# Reading a nanobody interface on an acetyltransferase

The nanobody covers a mixed surface on its target, an acetyltransferase: charged and polar helix residues, a hydrophobic patch spanning helices and strands, and neighboring loops. All structures and binding changes here come from computational prediction, not measurement.

Target sequence: MITRRATVADARPIAAVQLRAWWRNYQDIVDTQHFLEWDEESRAAQWVDTLVTGLSETFVAEVAGSVCGFATVGPSREQDAAGDEGELWALYVDPPAQGAGVGTRLMAEAEQALRAAGHRAGVLRTLRDNGLARTFYERHGWSFVDGSAELHHWDTAHVLYRREL

Starting nanobody: DVQLQESGGGLVQAGGSLRLSCAASGSDISYYIMGWWRQAPGKEREFVARINPSGRTDLADSVKGRFTISIDSAENTLALQMNRLKPEDTAVYYCFADLLFIYWGQGTQVTVSS

The predicted pose of the binder on its target:
């Protein structure tokens, strides 16, 4: 397994991993009316834009030359974020590659990148009902922010986690 | 995550102007692709305009030269200036924000009378 910085050529592989992870992990949580938004072509186009704008850093994990996971970090997108806060914007592992330590390696890359950018703390949001993701973040030193539950995209509840870096 | 609320729709005569606004909360919209789609009665949704974090804009051919999209970062709002309106512009206009996920507003009605 190799981790590396993403390039624009990774946009479609990243979108494919993201969508497979969404189908595996969220199809029983998210109302079916939102599944039309789960379109690889539109997600790949968004990833091209994200990868070229320079406001974030994305890392990919490869096994046998195939992208099997990714993580994206950047400044905190929270409206009232402290100036020294960064954010884990996304971390996804391709369902067939789950349980092989890919997520742990991507988290290490993300944390290192957040520290290298000078952030003293990081934030992330995740689905309230995604217990596996929440357990994973807690094991990596992220703490649930009490009272942070809000109804957001896909009309589903999300929660905020924070970590000192 | 971001919540979006449109305003500024209404009834206007052909040739007139309207300015739509989309107020955002929860996230700083300067990190998002922001934009507008519209849906006329009995028709599929169609793209109208978008602006990315670097300020690059893209507009549908049917509105180029008439509509302008902009962001006010201090107010965390998106705007659509619509000039030289035509009856064909009659639709519900939806604000969107896209970064990893697409977030939609509830829509605002624009009606252009002849």
């Amino acid at each position: 397994m190799i981790t590396r910085r993403a390039t624009v050529a990774d946009a479609r592989p990243i979108a494919a991993v993201q969508l497979r992870a969404w189908w595996r992990n969220y199809q029983d949580i998210v109302d079916t009316q939102h599944f039309l938004e789960w379109d690889e072509e539109s997600r790949a186009a968004q990833w091209v834009d994200t990868l070229v704008t320079g406001l974030s850093e994305t890392f990919v994990a490869e096994v046998a030359g195939s992208v099997c996971g990714f993580a994206t970090v950047g400044p905190s997108r929270e409206q009232d974020a402290a100036g020294d806060e960064g954010e884990l914007w996304a971390l996804y592992v391709d369902p067939p590659a789950q349980g092989a330590g890919v997520g742990t390696r991507l988290m290490a890359e993300a944390e290192q990148a957040l520290r290298a950018a000078g952030h003293r703390a990081g934030v992330l949001r995740t689905l309230r009902d995604n217990g596996l993701a929440r357990t994973f973040y807690e094991r990596h030193g992220w703490s649930f922010v009490d009272g942070s539950a809000e109804l957001h995209h896909w009309d589903t509840a999300h929660v905020l986690y924070r970590r000192e870096l | 995550d971001v919540q979006l609320q449109e305003s500024g729709g209404g009834l206007v005569q052909a040739g007139g102007s309207l300015r739509l606004s989309c107020a955002a909360s929860g996230s700083d919209i300067s990190y998002y692709i922001m934009g507008w789609w519209r849906q006329a009665p009995g028709k599929e949704r169609e793209f109208v305009a978008r602006i990315n974090p670097s300020g690059r804009t893209d507009l549908a051919d049917s509105v180029k030269g008439r509509f302008t999209i902009s962001i006010d970062s201090a107010e965390n709002t998106l705007a659509l200036q619509m000039n030289r309106l035509k009856p064909e512009d009659t639709a519900v206009y939806y604000c969107f924000a896209d970064l990893l996920f697409i977030y939609w507003g509830q829509g605002t009605q624009v009606t252009v009378s002849s």

Numbering runs sequentially along each chain, without an antibody scheme. Edited residues always belong to the nanobody, and the starting sequence is the first lead.

## Design 1

With asparagine in place of Ser27 and serine in place of Leu99, predicted affinity is far lower, and no reliable pose emerges. Ser27 in CDR1 only grazes the target, but Leu99 in CDR3 packs against target Arg77 and Trp89. Losing that hydrophobic bulk is the likelier cause.

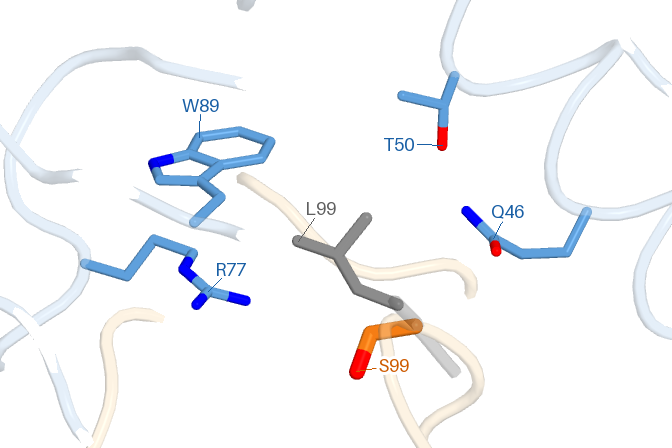
Serine in place of Leu99, overlaid on the earlier pose near target Arg77 and Trp89, with the old side chain gray, the new orange and target residues blue. Only one of the repeated predictions is pictured each time, with dashes for its possible hydrogen bonds; the discussion ignores those that don't recur across predictions.

## Design 2

Threonine in place of Asn52 and glutamate in place of Asp98 are predicted to destabilize the complex severely. In the lead, CDR2's Asn52 hydrogen-bonds to target Asp49, and Asp98 forms a salt bridge with target Arg43. Both edits preserve polarity while changing shape, but the resulting pose is too uncertain to explain the loss.

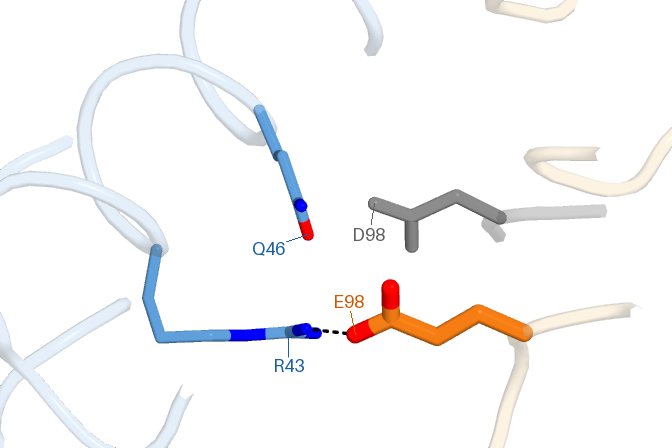
Glutamate in place of Asp98, with target Arg43 and Gln46.

## Design 3

Glycine in place of both Tyr31 and Leu99 comes out behind in the prediction. The original side chains share target Arg77 and Trp89, with Tyr31 also covering Leu55 and Pro75. The nanobody adopts a different pose, where the glycine backbones hydrogen-bond to target Gln46 and Arg43, apparently a poor substitute for packing.

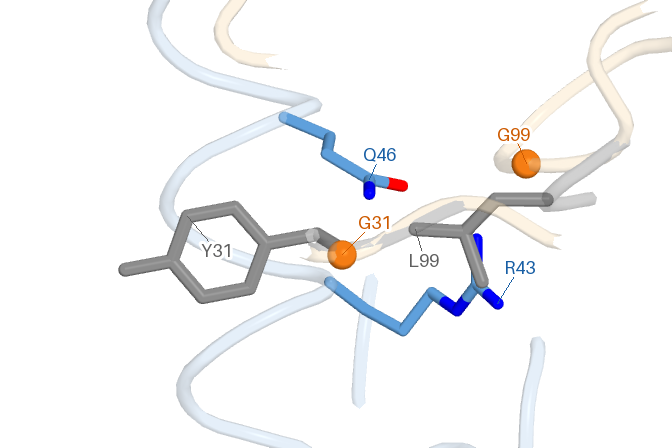
Glycines at 31 and 99 near target Arg43 and Gln46, with the old binder overlaid on the new pose.

## Design 4

Tryptophan in place of Leu100, with glutamate in place of Phe101, is computed to be strongly unfavorable and yields no dependable pose. Leu100 normally sits against target Trp47, Trp89 and Ala90, and Phe101 against Trp22, His153 and Trp154. Crowding the former site or putting charge into the latter could each be responsible.

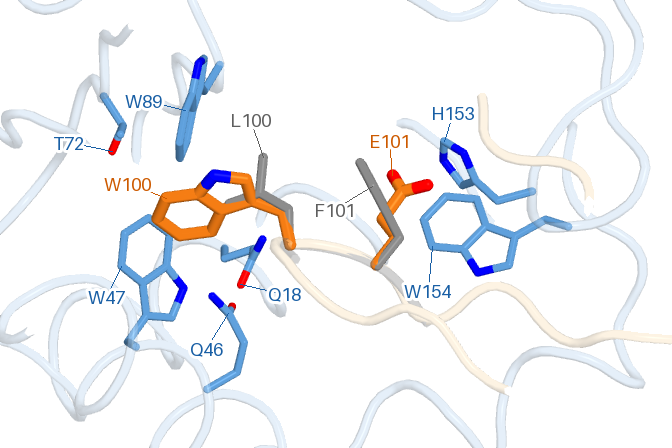
Tryptophan 100 and glutamate 101, overlaid on the earlier pose near target Trp47, Trp89, His153 and Trp154.

## Design 5

Leucine in place of Tyr32 and serine in place of Asp98 leave predicted affinity much lower. The pose is unresolved, but the edits remove both a ring lying against target Arg77 and the charge paired with target Arg43.

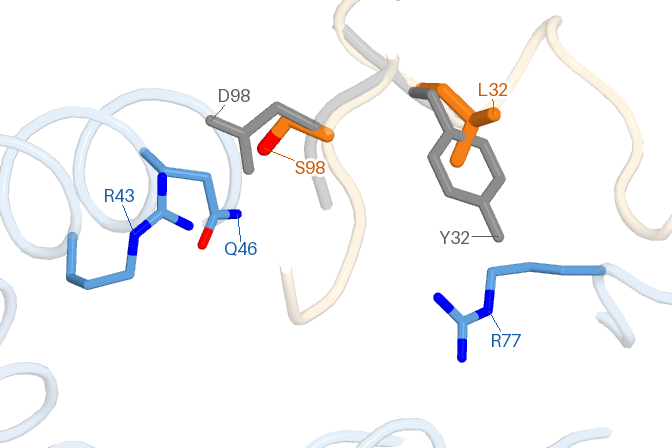
Leucine 32 and serine 98, overlaid on the earlier pose near target Arg43, Gln46 and Arg77.

## Design 6

Given valine in place of Ser27 and arginine in place of Tyr32, the nanobody falls far behind in the prediction, without a trustworthy pose. Position 27 has little contact to lose. At 32, the ring on target Arg77 gives way to a like charge, plausibly a poor neighbor.

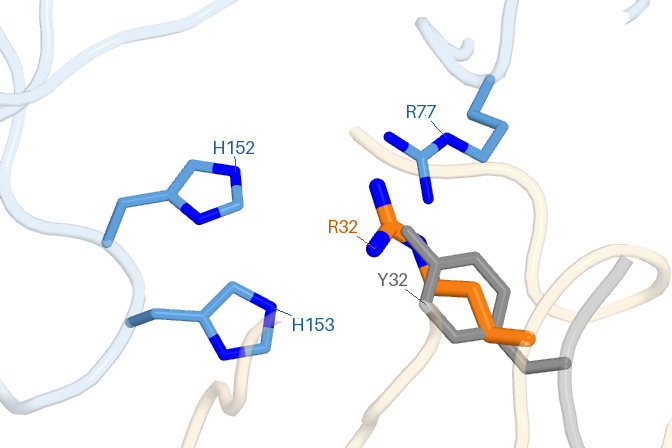
Arginine in place of Tyr32, with target Arg77, His152 and His153.

## Design 7

Threonine in place of Ile33 and lysine in place of Ile102 are predicted to stabilize the complex. Ile33 packs against target Asp49, whereas Thr33 hydrogen-bonds to Gln46. Position 102 trades packing on target Arg43 for a backbone hydrogen bond to His153, and the nanobody's Leu99 gains target Thr50. Polar side chains may better suit these polar surroundings. Both edits carry forward into the current lead.

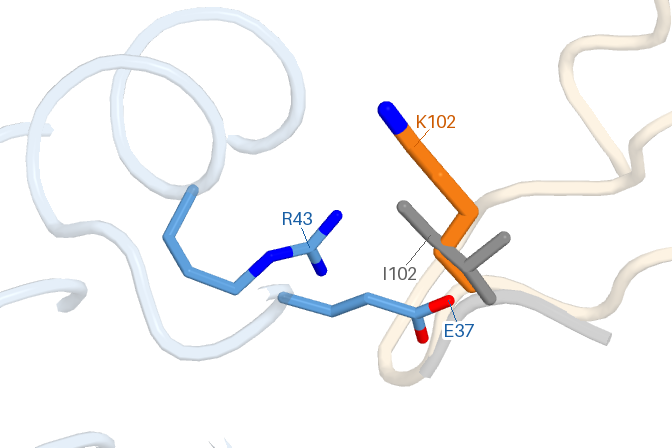
Lysine in place of Ile102, with target Glu37 and Arg43.

## Design 8

Threonine in place of Asp28 and arginine in place of Asn52 leave predicted affinity about level. Position 28 keeps its backbone hydrogen bond to target Arg77, which needs no particular side chain. Arg52 turns a glancing contact with target Asp49 into a salt bridge, perhaps offset by the nanobody's Pro53 leaving target Leu55. The lead stays unchanged.

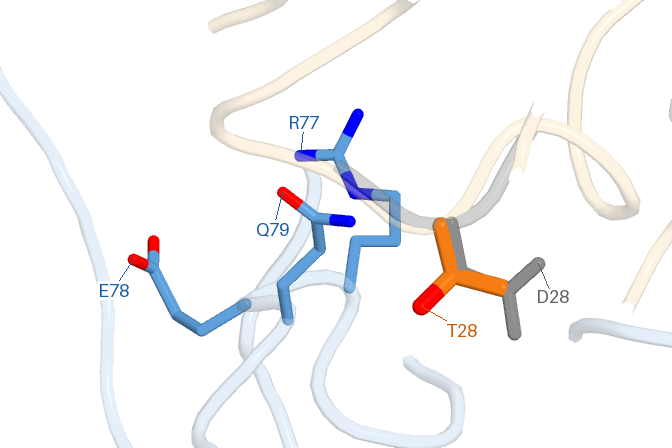
Threonine in place of Asp28, with target Arg77, Glu78 and Gln79.

## Design 9

Tyrosine in place of both Asp28 and Thr33 is computed to be unfavorable. Tyr28 adds packing on target Glu78 and Gln79, while Tyr33 lies against Gln46 and Asp49 and bonds to the Gln46 backbone. However, the nanobody's Tyr31 loses target Leu55, and Tyr32 loses its hydrogen bond to target Arg77. The added bulk may unsettle CDR1.

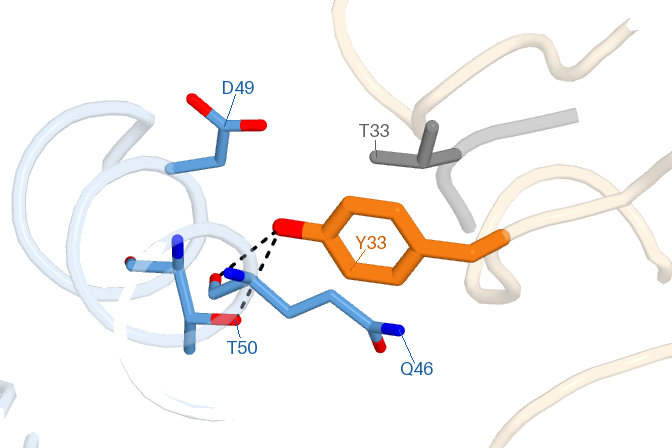
Tyrosine in place of Thr33, with target Gln46, Asp49 and Thr50.

## Design 10

Lysine in place of Thr33, together with serine in place of Lys102, gives sharply lower predicted affinity. Lys33 keeps the bond to target Gln46 and adds a salt bridge to Asp49. Ser102 bonds to target Arg43 instead of His153, and the nanobody's Leu99 leaves target Thr50. These contacts do not explain so large a drop.

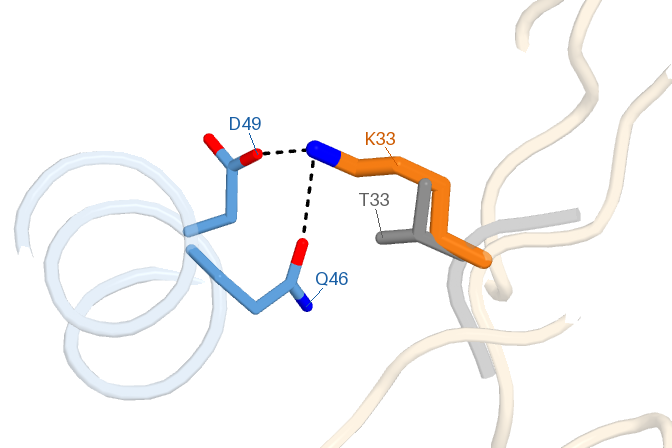
Lysine in place of Thr33, with target Gln46 and Asp49.

## Design 11

Phenylalanine in place of Leu99 and asparagine in place of Tyr103 are predicted to destabilize the complex greatly, leaving its pose uncertain. A rigid ring may not fit leucine's spot among target Thr50, Arg77 and Trp89, while asparagine offers less surface than tyrosine to target His153.

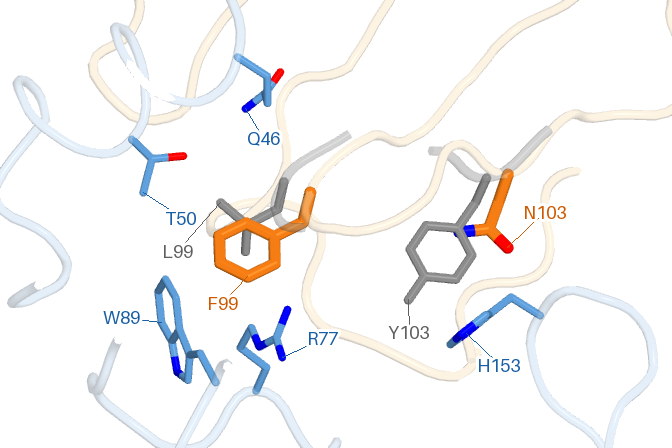
Phenylalanine 99 and asparagine 103, with target Thr50, Arg77, Trp89 and His153.

## Design 12

Aspartate in place of Leu100 and threonine in place of Lys102 come out behind in the prediction. The pose shifts: Asp100 pairs with target Arg77 but abandons Trp47, and the nanobody's Leu99 loses its packing on that arginine. Thr102 lacks the bond to target His153. The new salt bridge probably cannot repay the lost hydrophobic fit.

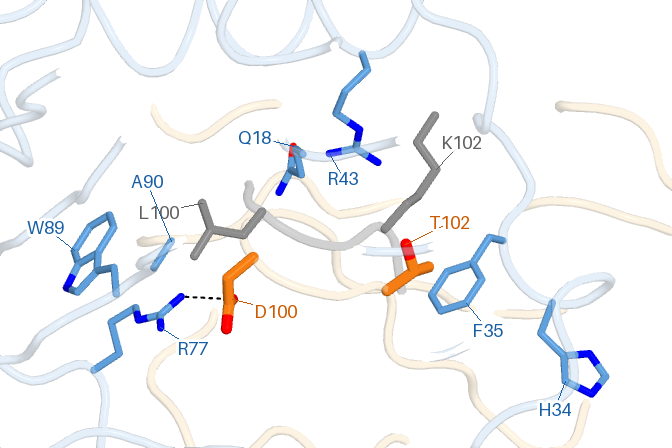
Aspartate 100 and threonine 102, with target His34, Arg43, Arg77, Trp89 and Ala90.

## Design 13

With arginine in place of Ser30 and isoleucine in place of Thr57, predicted affinity is higher. CDR1 position 30 only brushes target Leu55 either way, and CDR2 position 57 has no consistent contact, so any effect seems indirect. Elsewhere, framework Trp37 and Arg45 gain packing on target Glu37 and Leu36, respectively, and the nanobody's Asn52 bonds to target Asp49. This becomes the current lead.

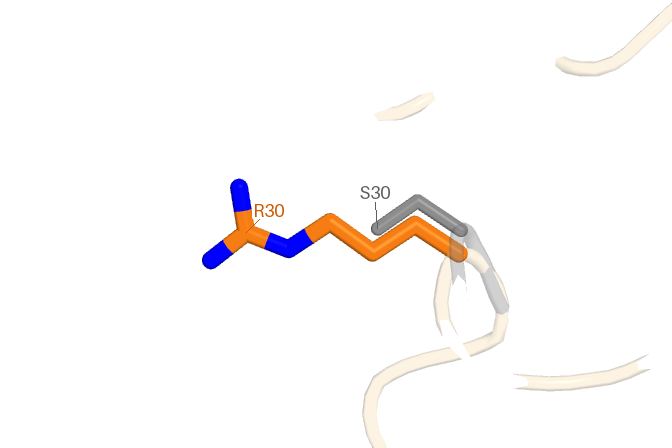
Arginine in place of Ser30, with no target residue near enough to draw.

## Design 14

Valine in place of Leu99 and phenylalanine in place of Leu100 are computed to be unfavorable. The shorter valine keeps target Trp89 but loses Thr50 and Arg77. Phe100 retains leucine's packing partners and adds target Thr72, yet the newly gained framework contacts disappear. Side-chain shape seems to matter here, beyond hydrophobicity.

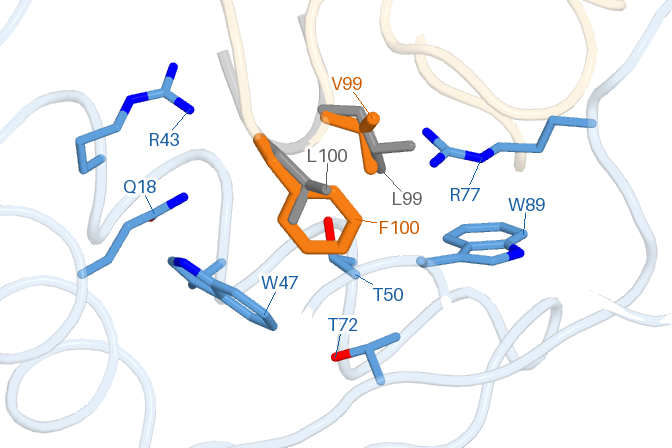
Valine 99 and phenylalanine 100, with target Trp47, Thr50, Thr72, Arg77 and Trp89.

## Design 15

Arginine in place of Asn52 and serine in place of Arg56 finish roughly even with the current lead in the prediction. Target Asp49 loses its hydrogen bond from 52 and salt bridge from 56, but packs against Arg52 and gains a bond from the nanobody's Ser54. It seems to accept alternative CDR2 partners. Neither edit is kept.

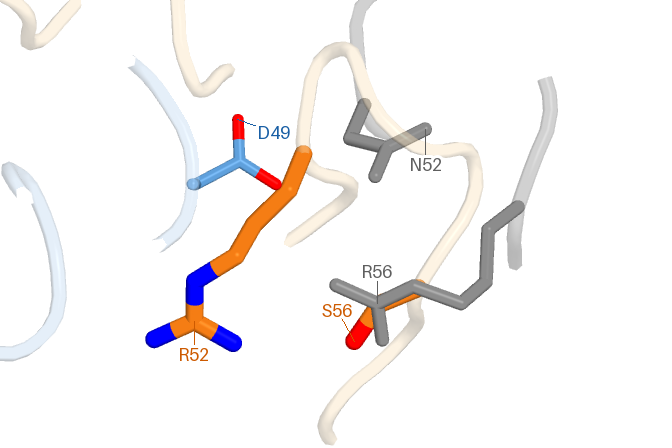
Arginine 52 and serine 56, with target Asp49.

## Design 16

Glutamate in place of Asp98 and tyrosine in place of Lys102 bring predicted affinity far down. Glu98 retains the salt bridge to target Arg43. Lys102, which in the current lead pairs with target Glu37, gives way to a ring packed on Trp38, and the framework packing on target Leu36 and Glu37 is lost. The missing charge may matter, though glutamate's extra length could too.

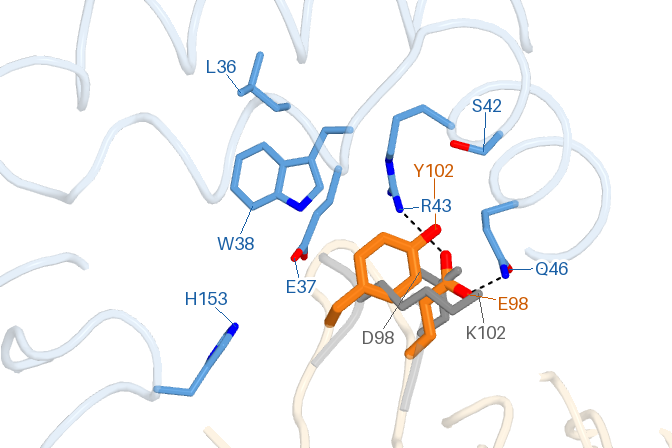
Glutamate 98 and tyrosine 102, with target Leu36, Glu37, Trp38 and Arg43.

## Design 17

Serine in place of Arg30 and glutamate in place of Tyr32 are computed to be highly unfavorable. Position 30 remains peripheral. Tyr32 both packs on and hydrogen-bonds to target Arg77, whereas glutamate finds no stable partner despite its complementary charge. The nanobody's Lys102 also loses target Glu37. The missing ring is a plausible cause, but reverting position 30 may contribute.

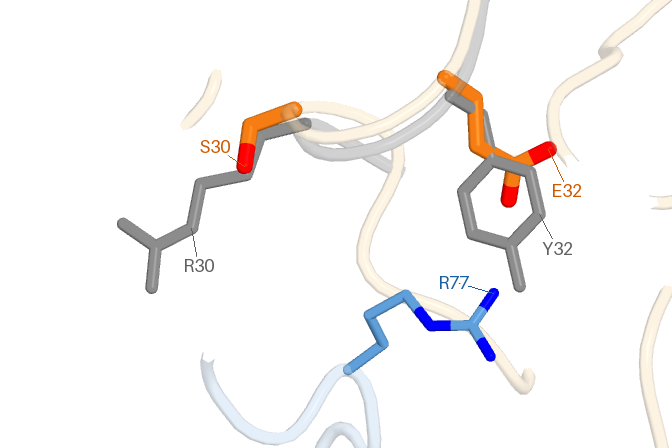
Serine 30 and glutamate 32, with target Arg77.

## Design 18

Tyrosine in place of both Asp98 and Leu99 lands far behind in the prediction, with no credible pose. The edits remove the charge facing target Arg43 and probably crowd the space by target Thr50, Arg77 and Trp89.

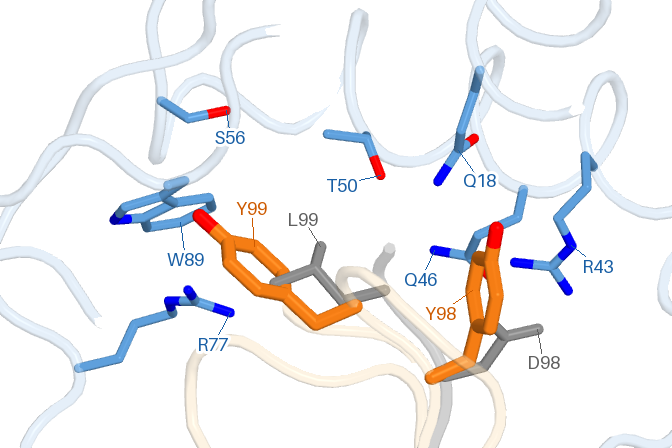
Tyrosines at 98 and 99, overlaid on the earlier pose near target Arg43, Thr50, Arg77 and Trp89.

## What this target wants from a binder

The best overall is design 13, carrying Arg30, Thr33, Ile57 and Lys102. Its interface is confidently modelled, and its predicted affinity is far above the starting nanobody's.

Final sequence: DVQLQESGGGLVQAGGSLRLSCAASGSDIRYYTMGWWRQAPGKEREFVARINPSGRIDLADSVKGRFTISIDSAENTLALQMNRLKPEDTAVYYCFADLLFKYWGQGTQVTVSS

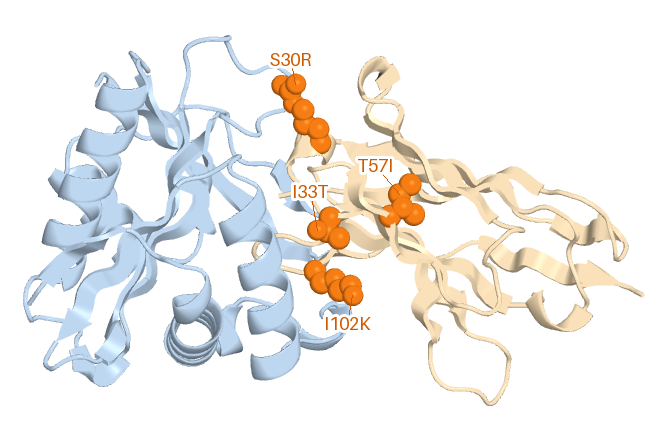
The whole final complex, with the target pale blue, the nanobody pale orange and side chains that differ from the start as orange spheres.

Because edits came in pairs, preferences at single positions are inferences. The predictions favor a hydrophobic CDR3 center: leucines at 99 and 100 around target Trp89, and phenylalanine at 101 against target Trp22, Phe35, Trp38 and Trp154. They also favor tyrosines at 31 and 32 against target Arg77.

Around that core, the favored side chains are polar: aspartate at 98 for target Arg43, lysine at 102 for target Glu37, and a compact threonine at 33 for target Gln46 and Asp49. Positions 28, 52 and 56 look more tolerant, while the contacts leave the role of Arg30 and Ile57 unexplained.

The predictions argue against resizing the leucines, putting charge into the hydrophobic center, or replacing Tyr32 or Asp98. An added salt bridge or larger ring is no guarantee of higher predicted affinity, especially when existing packing is lost.